How does a small helical protein grip a surface where positively charged arginines lie among exposed hydrophobic and aromatic side chains? Charged groups need water or polar partners, while nonpolar ones favor burial. The target, a LAGLIDADG homing endonuclease domain-containing protein from Streptomyces, presents this mixture across strands, loops and helices.

Target sequence: MIDGDGSVGFTGKGCPFLGLATASTAIAAYVCDFGAETTGVERTVRRNARDGMYNVLWTNEAAQRLAAALYYPDCLALDRKRTAARSVAAWVRPESMRAAYTPRRWSPDEDRVLLSINSPTAAGEALGRTTQSCNLRLWRLRTGQVPLPA

Starting minibinder, 91 residues: SSFSESEISELGIAIAEEISSVEPEFSFDFESKLEIIGLVEDFLSNFDGSKSDITEDDLDYLMEAFFDEFPDSLDDENFEKVFNAFKKVLQ

Here is the predicted structure of the unmutated complex.
């Protein structure tokens, strides 16, 4: 029973991808083997817990190699897929693709404010952090994953 | 970053696979998995150090990024499952 669909294109951030969604274990295994032969990248996939589908994915340079192999010139693929695959194959990694990683670490003073307010939304306003950031920090403090501030 | 481009892609995909395989409440389609992959790749490509240098505080950053993209679950169990998925792949 074959119910998969192939996808090739770029994410919203401009990262190339190629992938297949299928419920078939045999098709997922075949595609993983083909990808390993073509790109040198081994892929082990598991079913999604909710819908039981496999998503066999490649990104970046591996996606380029697969797009070039699958959507060669004059192939009979759909025009939209052929055009997307050609763009993926021609992709050049931009120097500016990397974002600066400068995390705002939690401090004991911030932990004290967070605990004293004990409202993620109000603490977020006081600390200049998101409600979700505060929710997650409270969870870690309350479960003992981070020590309480002195 | 001490991570090669291949390692970055592989780890991003591994995290997306780990999260989507363990909890039915995380209903990930292709696009959602690609979002997870993207945030992991942004982190790894800019991380100053190797895999053994990743701390739980660095995982806090990834947790914040994840739940900013997937705000539907604020359950402590879901926090724990995602955190453990990040730890399993990145420790």
């Amino acid at each position: 029973m074959i119910d998969g669909d192939g996808s090739v294109g770029f994410t919203g951030k401009g990262c190339p991808f190629l992938g297949l969604a299928t419920a078939s274990t045999a098709i997922a295994a075949y595609v993983c083997d083909f990808g390993a032969e073509t790109t040198g990248v081994e892929r082990t996939v598991r079913r999604n817990a909710r819908d039981g589908m496999y998503n066999v994915l490649w990104t970046n340079e591996a996606a380029q190699r697969l797009a070039a192999a699958l959507y060669y010139p004059d192939c009979l693929a759909l025009d939209r897929k052929r055009t997307a695959a050609r763009s993926v194959a021609a992709w050049v990694r931009p120097e500016s693709m990397r974002a600066a990683y400068t995390p705002r670490r939690w401090s004991p003073d911030e932990d004290r404010v967070l605990l004293s307010i004990n409202s993620p939304t109000a603490a977020g306003e006081a600390l200049g952090r998101t409600t979700q950031s505060c929710n997650l920090r409270l969870w870690r403090l309350r479960t003992g994953q981070v020590p309480l501030p002195a | 970053s001490s991570f090669s481009e291949s390692e970055i892609s592989e780890l991003g995909i591994a995290i997306a696979e780990e999260i989507s395989s363990v909890e039915p409440e995380f209903s990930f389609d292709f696009e959602s998995k690609l979002e997870i992959i993207g945030l992991v790749e942004d982190f790894l490509s800019n991380f100053d150090g190797s895999k053994s240098d990743i701390t739980e505080d660095d995982l806090d950053y990834l947790m914040e990024a994840f739940f900013d993209e997937f705000p539907d679950s604020l359950d402590d169990e879901n926090f724990e499952k995602v955190f453990n998925a990040f730890k399993k792949v990145l420790q």

All structures and binding effects described here are predicted by computation, and none is measured. Each mutant is made from the parent sequence, meaning the best design so far, and compared with it. Changes are always in the binder, and target residues are identified as such.

## Positions 18 and 22

What do Glu18Asp and Val22Phe do in helix 1? The modelled interaction gets weaker, and both are dropped. Asp18 keeps the salt bridge to target Arg46, and Phe22, like valine, only grazes target Ala49. Nearby, however, binder Ser20 loses its hydrogen bonds to target Asn48 and Ala49, suggesting that the helix sits less well against this loop.

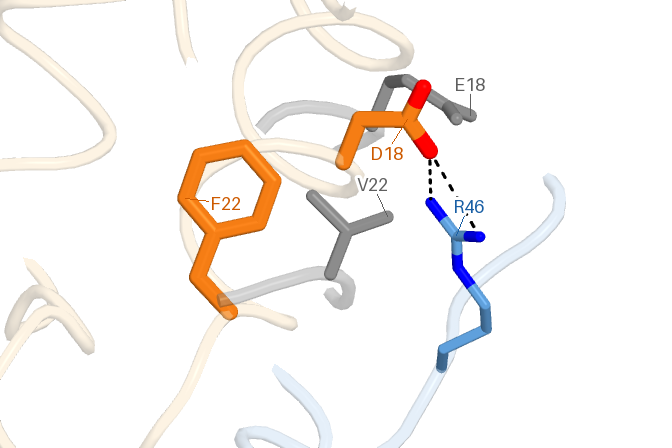
Glu18Asp and Val22Phe near target Arg46, with old side chains gray, new ones orange and target residues blue. Here and below, any dashes link polar atoms that lie close in one sampled model; the text follows the consensus of the predictions, so the two can differ.

## Positions 17 and 20

How does shortening side chains with Glu17Asp and Ser20Ala affect the same helix? The mutant is about level by the score, so the parent sequence stays. Asp17 gives up packing against target Val45 and a hydrogen bond to the target Arg46 backbone. Ala20 loses serine's bond to target Asn48 but keeps the backbone bond to target Ala49, which needs no hydroxyl.

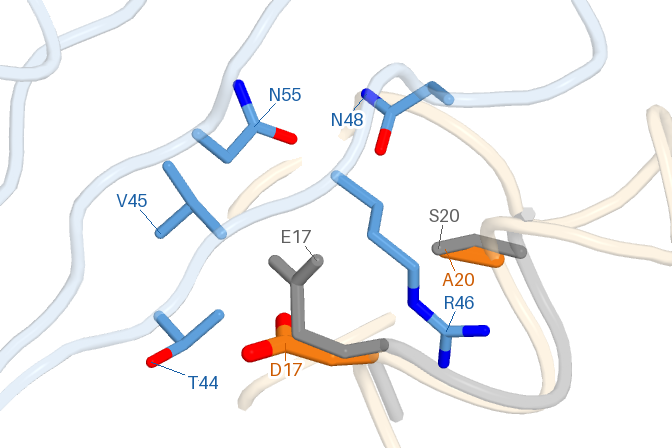
Glu17Asp and Ser20Ala beside target Val45, Arg46 and Asn48.

## Positions 9 and 46

What follows from Ser9Phe in helix 1 and Asn46Gln in helix 3? The mutant is far less likely to bind, by the model, and is discarded. In the parent sequence, Ser9 hydrogen-bonds to target Thr59 and Asn60, while binder Asn46 bonds to the target Ala99 backbone and rests against target Tyr101. Larger side chains may crowd these polar contacts, but the mutant cannot be placed reliably, so the cause is uncertain.

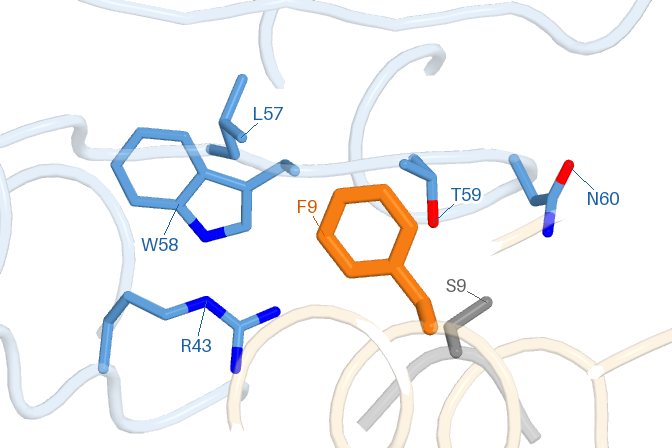
Ser9Phe laid onto the parent sequence's pose, near target Leu57, Thr59 and Asn60.

## Positions 58 and 80

How do Asp58Ala in helix 4 and Glu80Asp in helix 5 fare? The pair underperforms greatly in silico and is rejected. Alanine cannot supply Asp58's hydrogen bond to target Tyr101 or its salt bridge to target Arg105, whereas binder Glu80 only brushes target Trp139. Position 58 is thus the likelier cause, but no dependable bound arrangement emerges and neither change is tested alone.

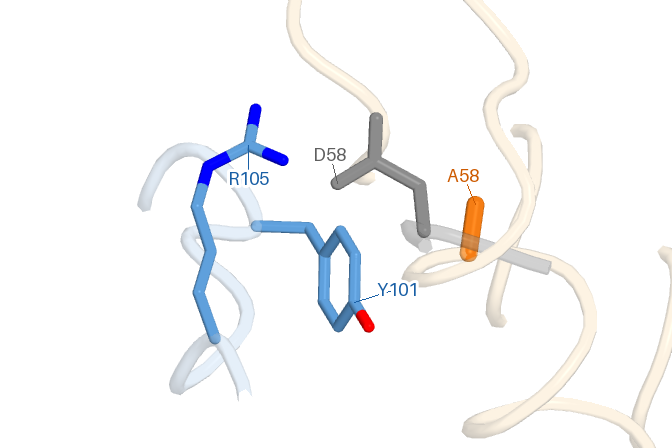
Asp58Ala with target Tyr101 and Arg105.

## Positions 13 and 67

What happens with Ile13Gln in helix 1 and Phe67Met in helix 4? The modelled interaction is about as strong as before, and neither is kept. Gln13 still lies against target Arg43 and adds a hydrogen bond to the target Thr44 backbone. Flexible Met67 retains target Leu136 and reaches target Gln132. Binder Glu5 and Ser9 also exchange partners, with no evident net benefit.

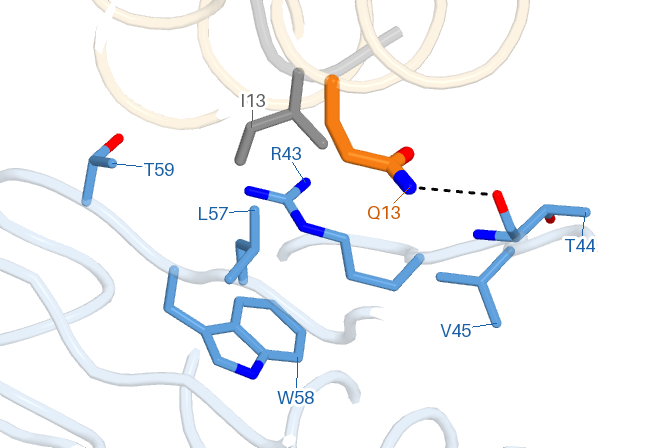
Ile13Gln among target Arg43, Thr44 and Leu57.

## Positions 38 and 74

What comes of Gly38Ile in helix 3 and Leu74Ala in the loop before helix 5? This mutant is expected to be a stronger binder and becomes the parent sequence. Glycine makes no lasting contact, but Ile38 nestles against Cys15 and Thr59 on the target's strands. Ala74 largely withdraws from target Gln132. Isoleucine both covers surface and suits a helix better than glycine, which plausibly explains the gain, although the pair shares the credit.

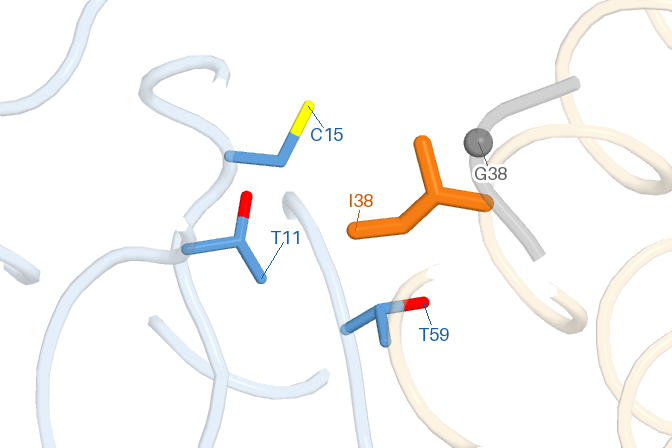
Gly38Ile with target Thr11, Cys15 and Thr59.

## Positions 13 and 76

Do the conservative changes Ile13Leu and Asp76Glu matter? The mutant performs about equally in silico and is set aside. Leu13 keeps contact with target Arg43 but loses target Leu57. In helix 5, Glu76 reproduces aspartate's packing against target Trp139 and salt bridge to target Arg142, so either length of acid seems acceptable.

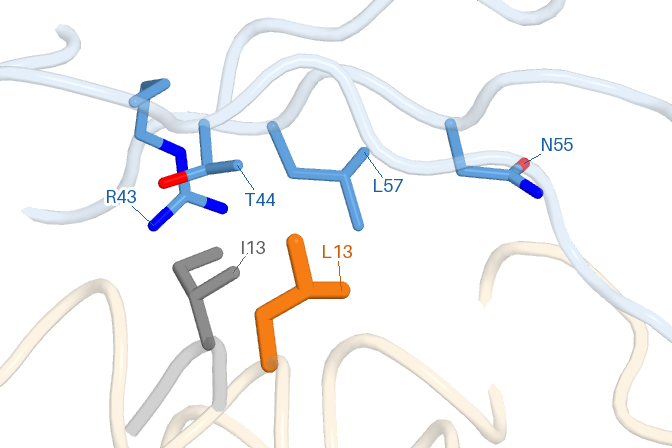
Ile13Leu near target Arg43 and Leu57.

## Positions 10 and 74

What is the effect of Glu10Asp in helix 1 with Ala74Tyr in the loop? The mutant is far inferior by the score, and the parent sequence stands. Both acids at position 10 merely skim target Glu42 and Arg43. Tyr74 gains packing against target Gln132 and Asn135, hydrogen-bonding to the latter, while binder Asn46 loses its bond to the target Met97 backbone. These contacts do not explain so large a decline.

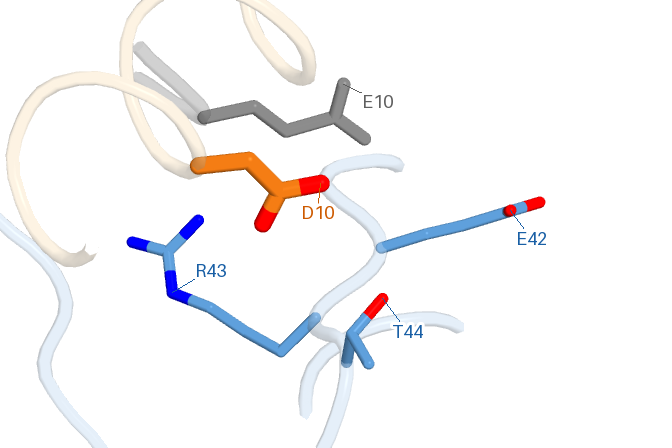
Glu10Asp beside target Glu42, Arg43 and Thr44.

## Positions 35 and 68

How does the design respond to Glu35Asp in helix 3 and Asp68Gln in helix 4? It is more likely to bind, by the model, and both changes carry forward. Asp35 retreats from target Gly12 and Lys13, which glutamate only brushes. Gln68 settles against target Gln132, which aspartate scarcely reaches. A longer, neutral amide may cover that surface more comfortably, though new contacts elsewhere, such as binder Asp58 packing against target Tyr101, could also contribute.

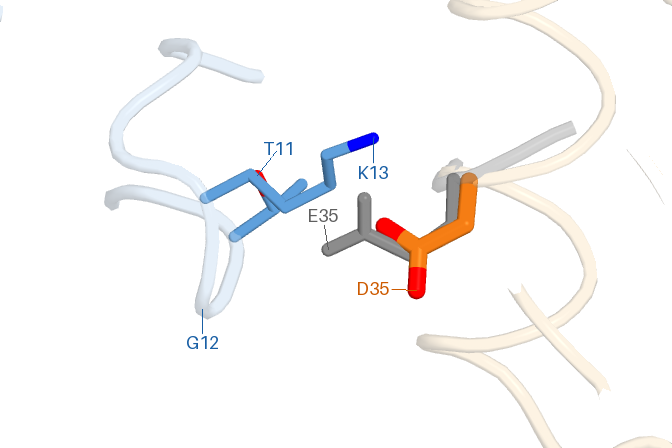
Glu35Asp near target Thr11, Gly12 and Lys13.

## Positions 14 and 76

What about Ala14Gln in helix 1 together with Asp76Ser? Expected binding is much the same, and neither is adopted. Position 14 stays at the fringe of target Arg46. Ser76 loses the salt bridge to target Arg142 and most contact with target Trp139. That bridge may be worth little, as is common when water competes for the charges.

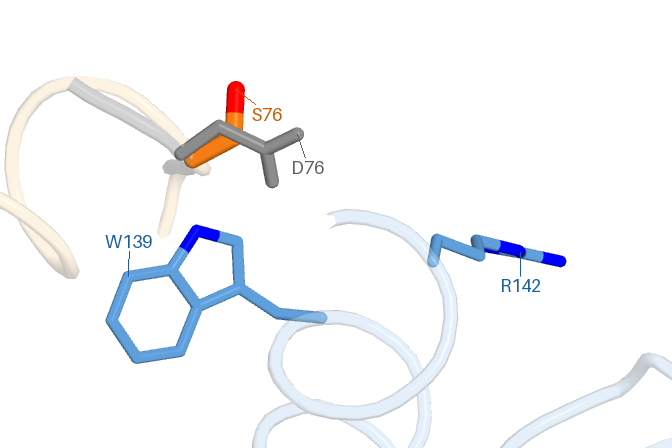
Asp76Ser with target Trp139 and Arg142.

## Positions 45 and 83

Where do Ser45Glu in helix 3 and Phe83Met in helix 5 lead? The result is roughly a tie by the score, leaving the parent sequence in place. Glu45 forms a salt bridge to target Arg93, where serine has no steady partner. Met83 keeps phenylalanine's contact with target Trp139 but not with target Arg140. Gain and loss may cancel, or both may be small.

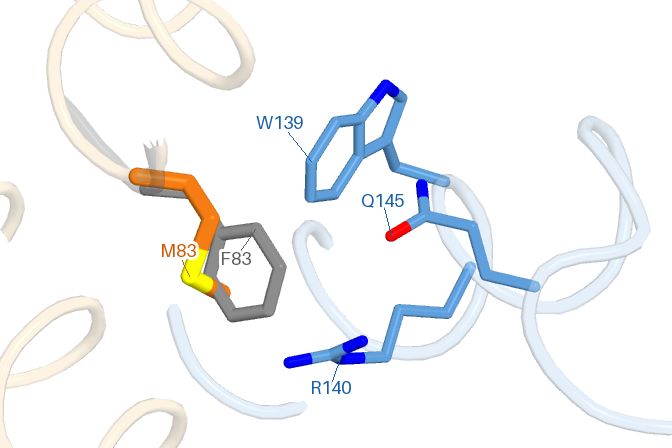
Phe83Met beside target Trp139, Arg140 and Gln145.

## Positions 10 and 60

What if Glu10Leu and Asp60Gln each remove a negative charge? The modelled interaction hardly shifts in strength, and neither is retained. Binder Glu10 by now hydrogen-bonds to target Thr44, which leucine's side chain cannot do. In helix 4, Gln60 replaces the salt bridge to target Arg140 with a hydrogen bond and lies against target Arg137 and Arg140, possibly compensating.

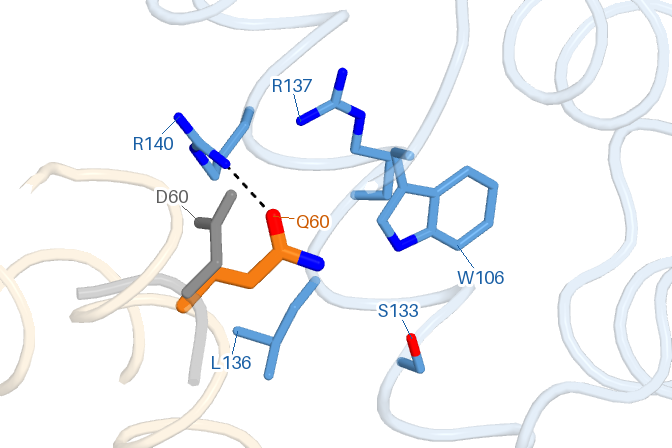
Asp60Gln among target Leu136, Arg137 and Arg140.

## Positions 5 and 83

How does Glu5Ala in helix 1 combine with Phe83Leu? The mutant is expected to be a weaker binder and is dropped. Ala5 loses the salt bridge to target Arg65 and most packing against target Val41, so both glutamate's charge and its reach are gone. Leu83 holds target Trp139 but releases target Arg140. This pair alone cannot tell us which loss matters.

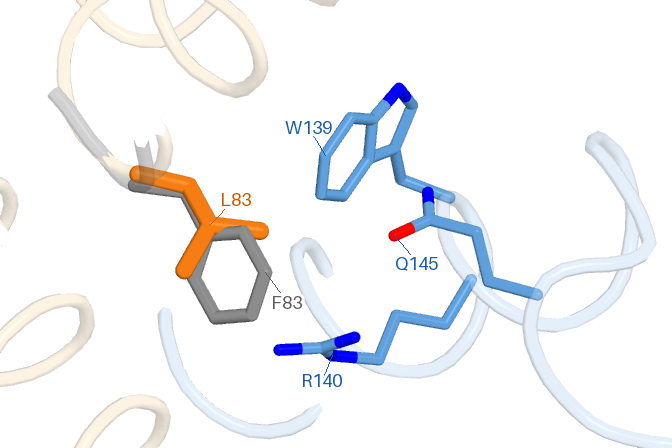
Phe83Leu near target Trp139, Arg140 and Gln145.

## Positions 28 and 83

And if Phe83Leu comes instead with Phe28Tyr in helix 2? The mutant is about as likely to bind as the parent sequence, by the model, and does not replace it. Leu83 again loses target Arg140, while Tyr28 turns a glancing contact with target Arg50 into packing. This points toward Glu5Ala as the previous mutant's problem, unless Tyr28 offsets a cost of Leu83.

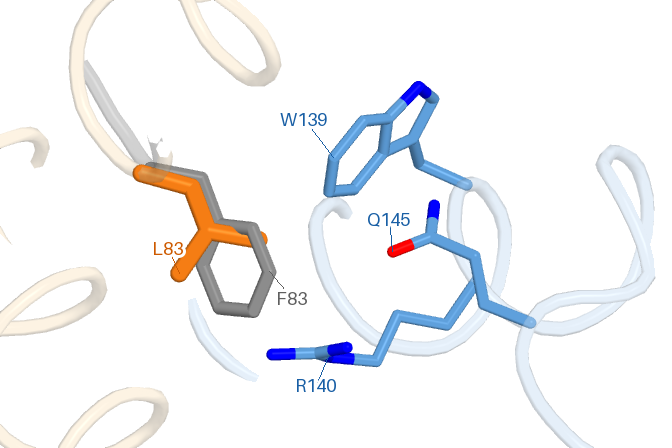
Phe83Leu in this mutant, with target Trp139, Arg140 and Gln145.

## Positions 33 and 83

What do tyrosines bring through Lys33Tyr in helix 3 and Phe83Tyr? The mutant outperforms in silico and becomes the parent sequence. Tyr33 gives up lysine's hydrogen bond to target Asn48 but stays against target Leu57. Tyr83, unlike methionine or leucine, preserves packing with both target Trp139 and Arg140. A flat ring suits those flat side chains, and removing lysine's charge may ease repulsion from an arginine-rich surface, but the contributions cannot be separated.

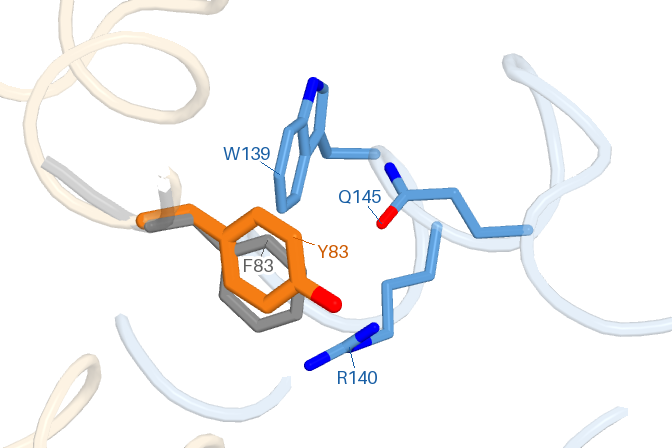
Phe83Tyr beside target Trp139, Arg140 and Gln145.

## Positions 10 and 29

How does Glu10Asp behave alongside the loop change Asp29Ser? The modelled interaction gets weaker, so neither is kept. Asp10 still hydrogen-bonds to the side chain of target Thr44 but loses its backbone, and the salt bridge moves from target Arg46 to target Arg43. Position 29 has no stable target contact either way. Both Asp10 mutants decline while the Leu10 mutant does not, so aspartate's poor fit in helices may matter more than the lost bonds, though the accompanying changes cloud this.

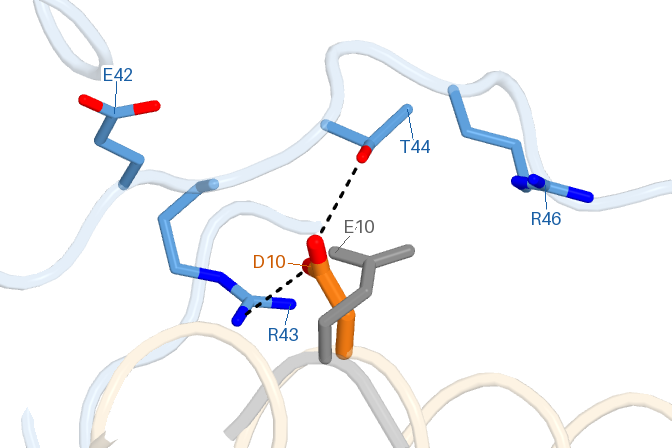
Glu10Asp with target Arg43, Thr44 and Arg46.

## Positions 14 and 58

What results from Ala14Ile and Asp58Asn? The mutant is comparable by the score, and the parent sequence remains. Ile14, like alanine and glutamine, hardly meets target Arg46. Asn58 loses the hydrogen bond to target Tyr101, suggesting that it is dispensable here. Binder Asp58 no longer bridges to target Arg105 in this parent sequence, which may explain the contrast with the Asp58Ala mutant.

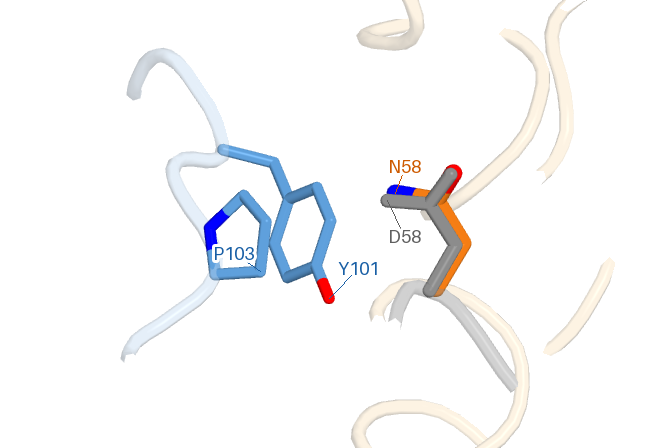
Asp58Asn near target Tyr101 and Pro103.

## What the target wants

The best design overall is the Lys33Tyr and Phe83Tyr mutant, which inherits Gly38Ile, Leu74Ala, Glu35Asp and Asp68Gln. It is far superior to the start by the score, and its interface is confidently predicted.

Final sequence: SSFSESEISELGIAIAEEISSVEPEFSFDFESYLDIIILVEDFLSNFDGSKSDITEDDLDYLMEAFFQEFPDSADDENFEKVYNAFKKVLQ

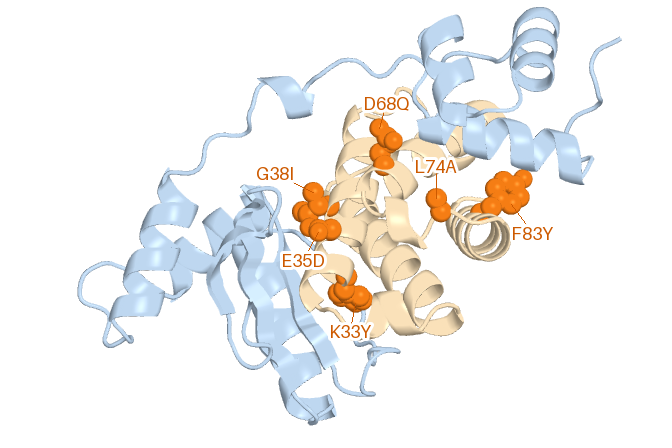
The whole final complex, with the target pale blue, the binder pale orange and side chains that differ from the start as orange spheres.

The predictions favor hydrophobic and aromatic cover over the target's strands: binder Phe30, Tyr33, Leu34 and Ile38 together meet target Cys15, Phe17, Leu57 and Thr59. Along the target's helix, binder Met63 and Phe79 cover target Leu136, an aromatic ring at 83 spans target Trp139 and Arg140, and a neutral amide at 68 reaches target Gln132. Binder Phe43, Phe47 and Tyr61 gather around target Tyr101, though they are never varied.

Around these patches, the predictions favor acids facing arginines: binder Glu5 with target Arg65, binder Glu10 with target Arg46, binder Asp57 with target Arg105, and binder Glu56 and Asp60 with target Arg140. Not every charge seems essential, since neutral residues are tolerated at 10, 60 and 76.

Because changes come in pairs, the warnings are tentative. The predictions disfavor mutants with bulky rings at 9, 22 or 74, aspartate at 10, or alanine in place of the acids at 5 and 58. An added salt bridge or hydrogen bond is, by itself, a poor guide to stronger predicted binding.